Engineer: The target is a Vibrio DUF3069 domain-containing protein: MSDNQITLTIDDASPELKQVIVFDEVPEGMHDMLVSIHHASMASVQQAWDQLPKSAQNVVDNFEQFHALVTVGQGFAGVQLLEEFDSMPQTQNLTDEQKEASRASMLNDVLERCVKDMVKQVKKARRDPILKSEFVEVFKR

The starting design is a 72-residue minibinder: MALSFEPSQSKEALYFYVRVIFKRAENIIRAIAKRFGDDDYEDSPRYKKVKRFFKSFGFSAFKRLKIRLALL

Folding the sequences together gives this model.
Amino acid sequence: MSDNQITLTIDDASPELKQVIVFDEVPEGMHDMLVSIHHASMASVQQAWDQLPKSAQNVVDNFEQFHALVTVGQGFAGVQLLEEFDSMPQTQNLTDEQKEASRASMLNDVLERCVKDMVKQVKKARRDPILKSEFVEVFKR
Amino acid sequence: MALSFEPSQSKEALYFYVRVIFKRAENIIRAIAKRFGDDDYEDSPRYKKVKRFFKSFGFSAFKRLKIRLALL
């Protein structure tokens, strides 16, 4: 039901950025799994947001902007892992079976670490004016 | 519960999801750059600065993962 709603709201002036397009192109039979993965990811990011003190939440204004930051980190780190996995020195001696199991596990770890790293950076920005200005520059003006 | 991905979930769905959020990540950065009136957003100093800032988070997470991979 209704889960073309990966709501990444940075600027609604760009309609081509709606998540709906991405889910409308989903391979048949995969939709429910992707919705499940997205909902689990949203719940994780929401929990991280709810545990932030208000002073840290104020760095990024609202949950939607916090989620957008996490999404960008996850996207770049995730694709980088997929692109570099087979050429890393650490994976050269793995069998194909080991590579397949390790790739999925490591990808999940990267997604989780992006959430934790963003929490750390937002908290740090409260006492680091240079870092705080980077967050302000991204979302406000 | 958090970002835990159950072993029974399709690996293909996880790979597809990552490519989806990468496309979304690019669109988010593009929208930020466009907010400042840049038609050629890839040459915009703002786009480059924003992209570099966000990639530093992903790169840090990836670096930590390389250390854990060496322990496998």

Where does it sit?

Analyst: Binder helix 1 lies along target M30, I37, V72, F76 and L107, helix 2 reaches target L81, M106 and V138, and the N-terminal loop touches target L111. Every structure and binding effect here is computed, not measured.

Engineer: Taking that design as the baseline, which direction does binding move with Y17F and R24V?

Analyst: Nowhere; predicted binding stays flat. Binder F17 still touches target I37 and H38 but lacks the hydroxyl that hydrogen-bonded to H38. Binder V24 trades a hydrogen bond to the target L17 backbone for packing against target I10 and I21. Neither bond seems essential.

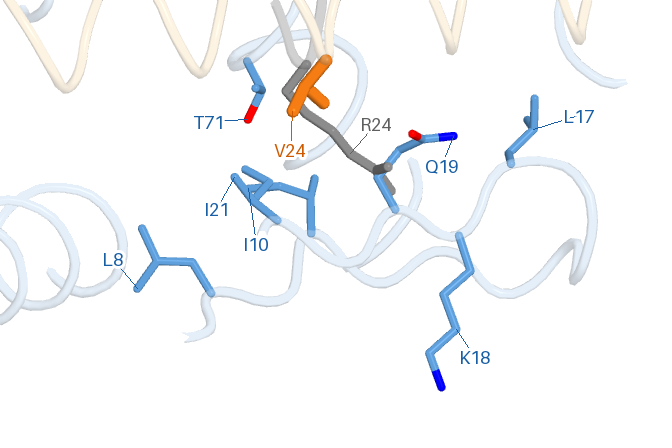
R24V near target L17, Q19 and I21, with the old side chain gray, the new orange and target residues blue. In every panel, a dashed line is a polar contact in that particular model; only those that persist from model to model count as bonds in the text.

Engineer: Which direction does affinity move with E12F, L14I, Y15E and F36D?

Analyst: Predicted affinity stays put. In helix 1, F12 gains packing on target M30, and E15 swaps a hydrogen bond to target E100 for a salt bridge with target R103. Position 15 also loses target L82, and 36 leaves target R141, so gains and losses may cancel.

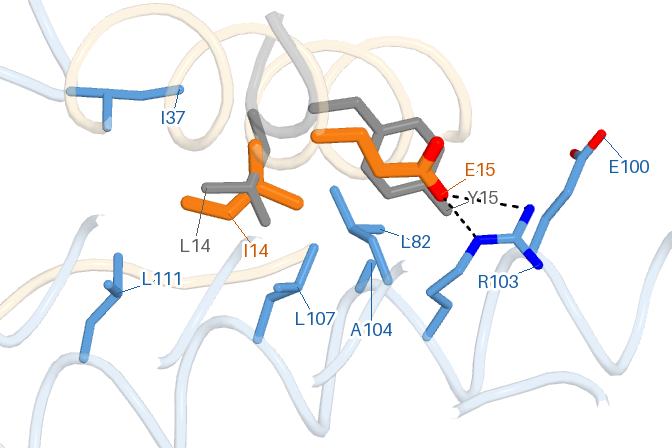
Y15E and L14I with target E100, R103 and L107.

Engineer: Does the F16E, V18P, I21L, F62L variant outperform the baseline?

Analyst: No, it is predicted to underperform. Binder F16 rests against target V26, P27, M30 and L34, a greasy patch where glutamate finds no lasting contact. Binder P18 keeps its neighbors but may strain helix 1, and the smaller L62 loses target E84 and M88.

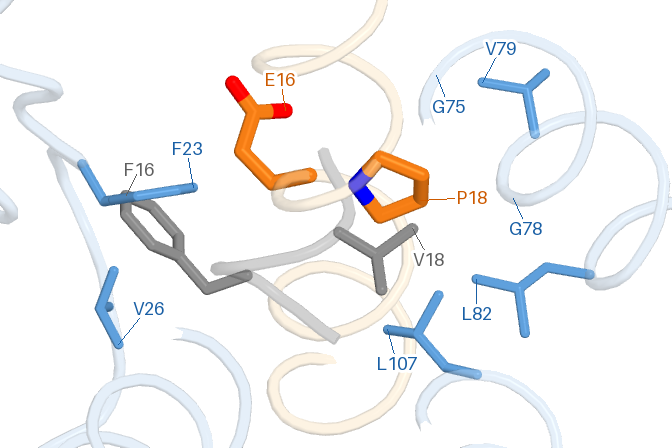
V18P and F16E with target V26, V79 and L82.

Engineer: So if I introduce R24Y, F53Y, S60T and K66R, does binding go down?

Analyst: No, it holds steady in the prediction. Binder Y24 gives up the backbone hydrogen bond and leans on target I21. In helix 2, Y53 keeps target F135, and R66 moves from target M88 to Q90. Contacts mostly change partners.

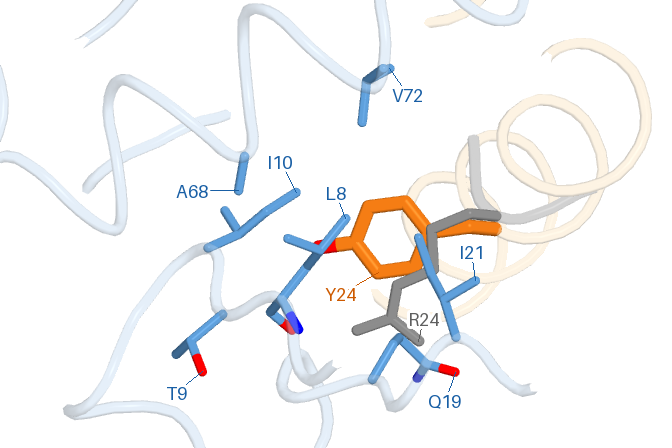
R24Y with target I10, Q19 and I21.

Engineer: Do R24Q and F36W make this binder stickier?

Analyst: Yes, far stickier as modelled, and both enter the baseline. Binder W36 replaces packing on target R141 with a hydrogen bond to the target V138 backbone, something phenylalanine's ring cannot donate. Binder Q24 touches target I21, as valine and tyrosine did without a gain. That hints at tryptophan, though neither edit is isolated.

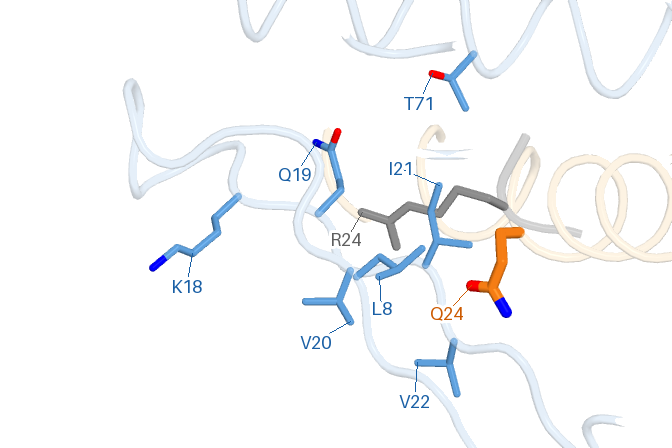
R24Q with target Q19, I21 and T71.

Engineer: Which direction does binding move with R19H, Q24Y, A25D and L65P?

Analyst: Sharply downward in the prediction, with no reliable placement of the binder. Binder A25 sits against target V72 and F76, where aspartate would bury a charge. Binder L65 meets target M106 and V110, and proline could disrupt helix 2 there. Either might be responsible.

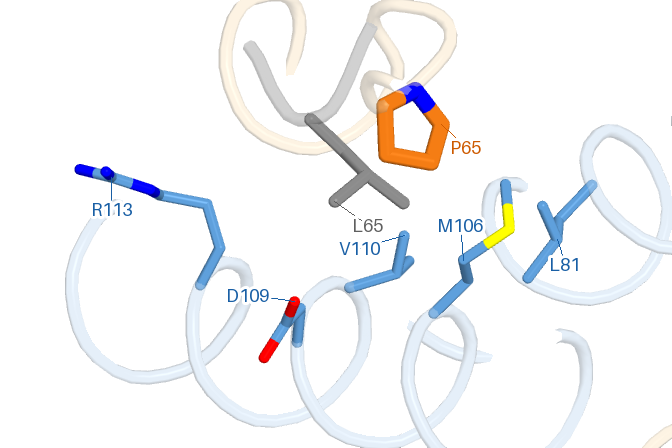
L65P with target M106 and V110.

Engineer: Which direction does affinity move with Y17F and L69F?

Analyst: Upward, as computed, and both are carried forward. Binder F17 drops the hydrogen bond to target H38 and settles among target L34, I37, L107 and L111, which suit a nonpolar ring. Binder F69 keeps leucine's partners, target Q90 and M106. Y17F brought no gain alongside R24V, so context or L69F may matter.

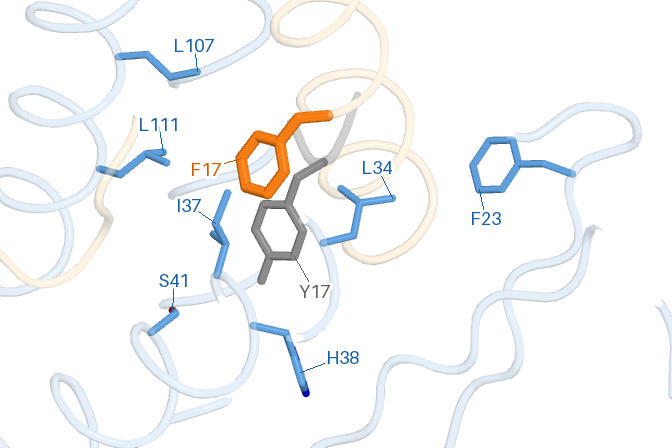
Y17F with target L34, I37, H38 and L111.

Engineer: Does the P7F, I21R variant outperform the baseline?

Analyst: No, modelled binding is weaker. In the loop, F7 leaves target A101 for I37, L107, N108 and L111, while binder F5 loses target L107. Binder R21 hydrogen-bonds to target Q74 but puts a long, charged side chain against target G75, which may cost more than the bond returns.

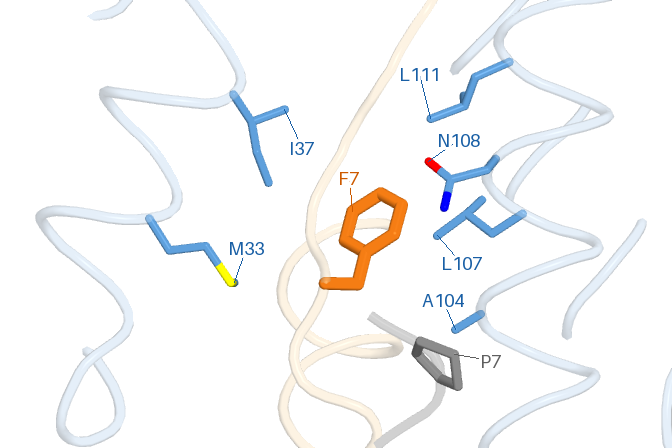
P7F with target I37, L107 and L111, the old binder overlaid on the new pose.

Engineer: So if I introduce L3F, P7F, N27A and L65V, does binding go down?

Analyst: No, predicted binding goes up, and all four join the baseline. Binder F3 loses target I37 but adds N108, E112 and V115, with a backbone hydrogen bond to N108. Binder F7 now covers target M33, A104 and L107, and V65 adds target D109 and R113. The rings plausibly anchor the loop. P7F can evidently belong to a gain, which casts suspicion on I21R in the previous trial.

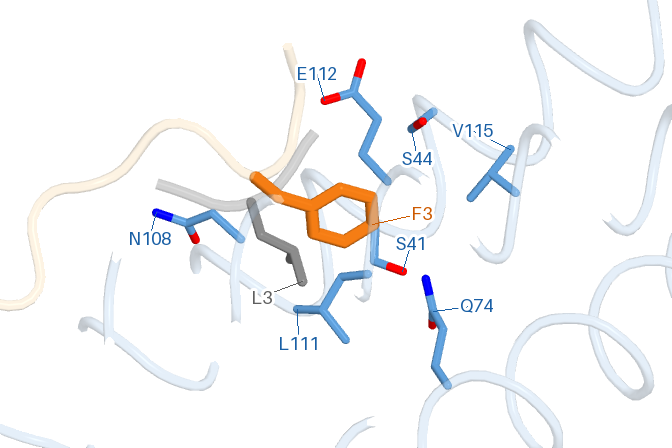
L3F with target N108, L111, E112 and V115.

Engineer: Do F5V, R46D, F57W and A70T make it stickier?

Analyst: No, it is predicted to be far less sticky. Binder R46, in helix 2, forms a salt bridge with target E137 and hydrogen-bonds to the backbone of target E137 and K140. Aspartate loses these and pairs with target R141 instead. The bulkier W57 also leaves target G73, C114 and D117, and V5 loses target M33, so the blame may be shared.

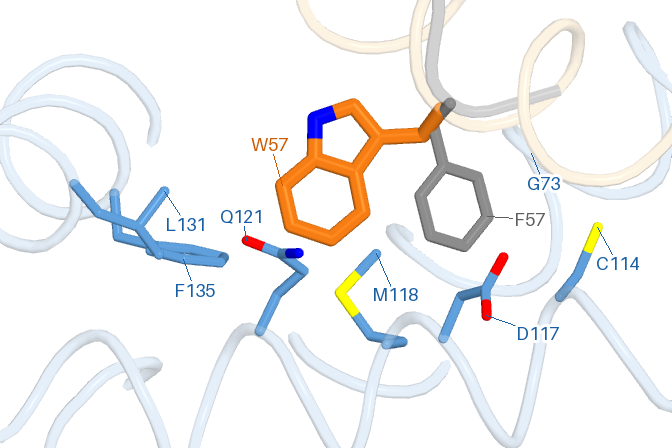
F57W with target C114, M118 and F135.

Engineer: Which direction does binding move with Q9N, A25G, K49R and F54L?

Analyst: Predicted binding stays about level. Binder R49 gains a salt bridge with target E137, while the smaller L54 loses target F76 and G25 only grazes target V72. The new charge pair may offset the thinner packing.

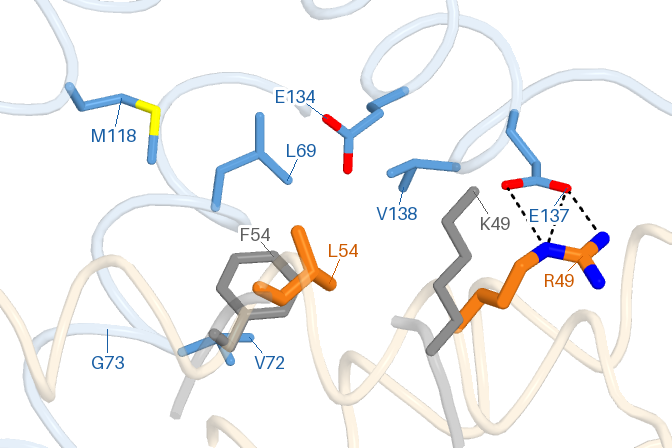
F54L and K49R with target L69, V72 and E137.

Engineer: Which direction does affinity move with S4T and K11E?

Analyst: Steeply downward in the prediction, and the pose becomes uncertain. Binder S4, in the loop, has no stable target contact. Binder K11, in helix 1, lies near target R103, so glutamate might seem the better match. The contacts do not explain this result.

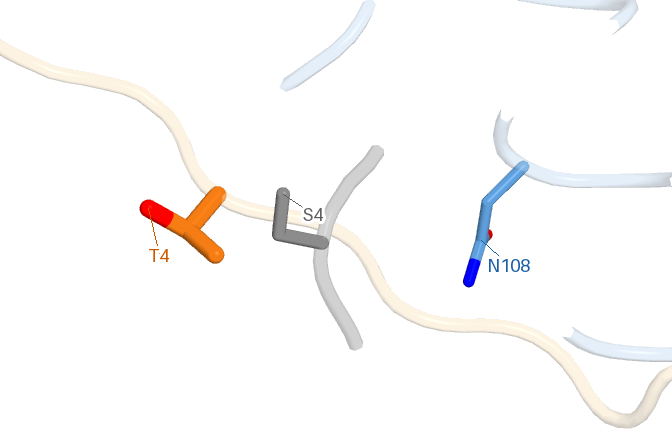
S4T near target N108, the variant overlaid on the earlier pose.

Engineer: Does the A31V, R46H variant outperform the baseline?

Analyst: No, it is predicted to underperform badly, and the binder shifts. Binder H46 ends up at target E83, having lost target E137 and K140, and position 31 loses target L17. A shorter, mostly neutral histidine probably cannot replace arginine's bonds, although valine could also crowd the interface.

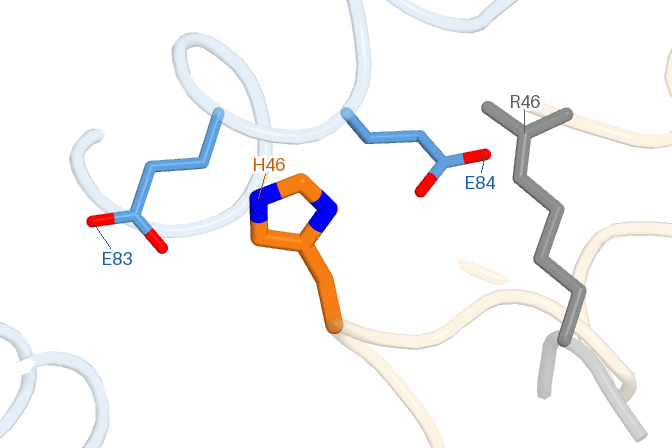
R46H with target E83 and E84, the old binder overlaid on the new pose.

Engineer: So if I introduce F5H, V20I, R46Q and A70V, does binding go down?

Analyst: Yes, predicted binding drops heavily, leaving no trustworthy pose. Binder H5 is more polar than the ring that lay on target M33 and I37, and Q46 has no charge to pair with target E137. Each R46 replacement accompanies a large loss, suggesting it matters, though it never changes alone.

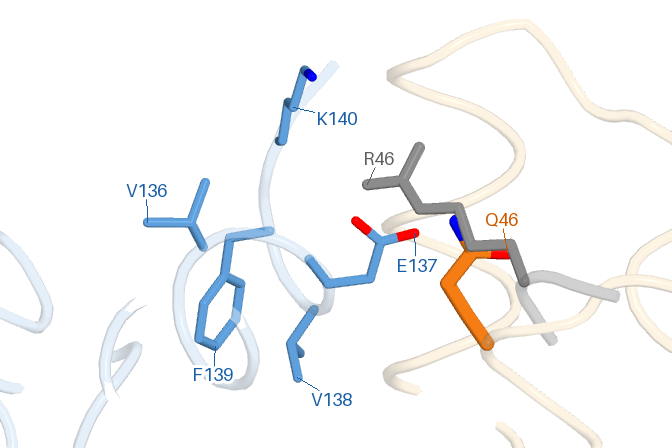
R46Q with target E137 and K140, the variant overlaid on the earlier pose.

Engineer: Do A13M, F17L, K23M and A70T make it stickier?

Analyst: No, about equally sticky as modelled. In helix 1, the longer M13 extends from target M30 to P27 and M33, perhaps compensating as L17 loses target L34 and L111. Binder M23 and T70 keep their positions' partners.

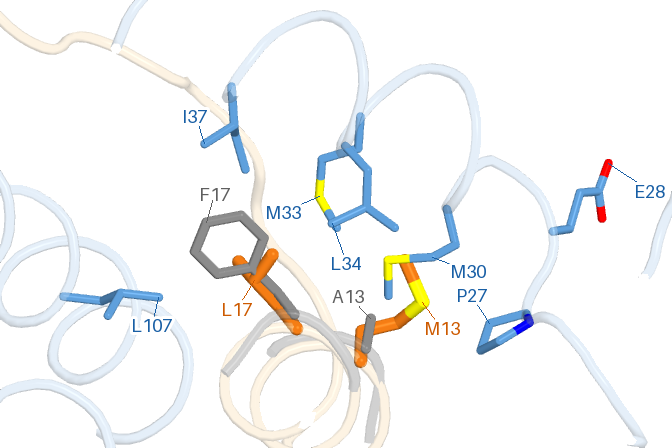
F17L and A13M with target M30, M33, L34 and I37.

Engineer: Which direction does binding move with F3M and K11R?

Analyst: Downward, as predicted. Binder M3 keeps target S41 and L111 but loses E112, V115 and the hydrogen bond to N108. Binder R11 moves from target R103 to E100, A101 and A104. Losing the broad ring is a plausible cause, though the edits are not separated.

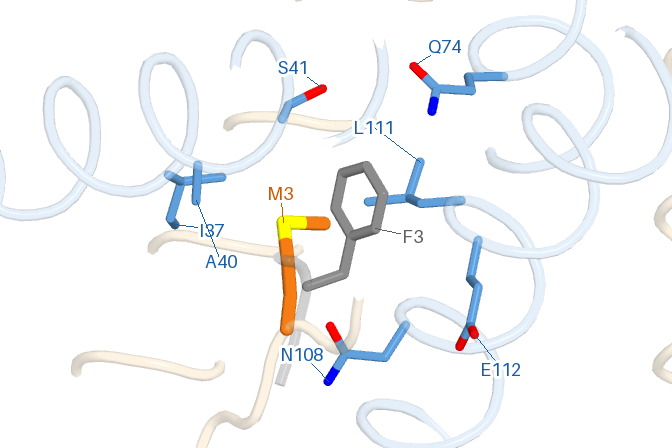
F3M with target S41, N108, L111 and E112.

Engineer: Which design comes out best?

Analyst: The one carrying L3F, P7F, Y17F, R24Q, N27A, F36W, L65V and L69F, with a confidently modelled interface and far better predicted binding than the start: MAFSFEFSQSKEALYFFVRVIFKQAEAIIRAIAKRWGDDDYEDSPRYKKVKRFFKSFGFSAFKRVKIRFALL

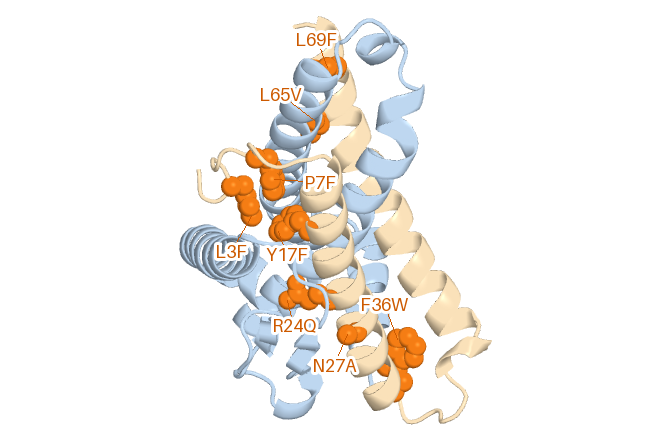
The final complex, target pale blue and binder pale orange, with side chains changed from the start as orange spheres.

Engineer: What does this target want from a binder?

Analyst: The predictions favor broad hydrophobic coverage. That means aromatic rings at binder 3, 5 and 7 along target M33, I37, L107 and L111, phenylalanine at binder 16 by target M30 and L34, and phenylalanine or leucine at binder 17. Helix 2 adds F57 against target M118, and V65 and F69 against target M106. Near the target's C-terminus, they favor hydrogen-bond donors: binder W36 for the V138 backbone and R46 for E137 and K140. Binder 24 tolerates varied side chains.

They disfavor prolines within the helices, charges at binder 16, 21 or 25, and replacing R46 or K11. Because edits come in groups, each of these preferences remains an inference.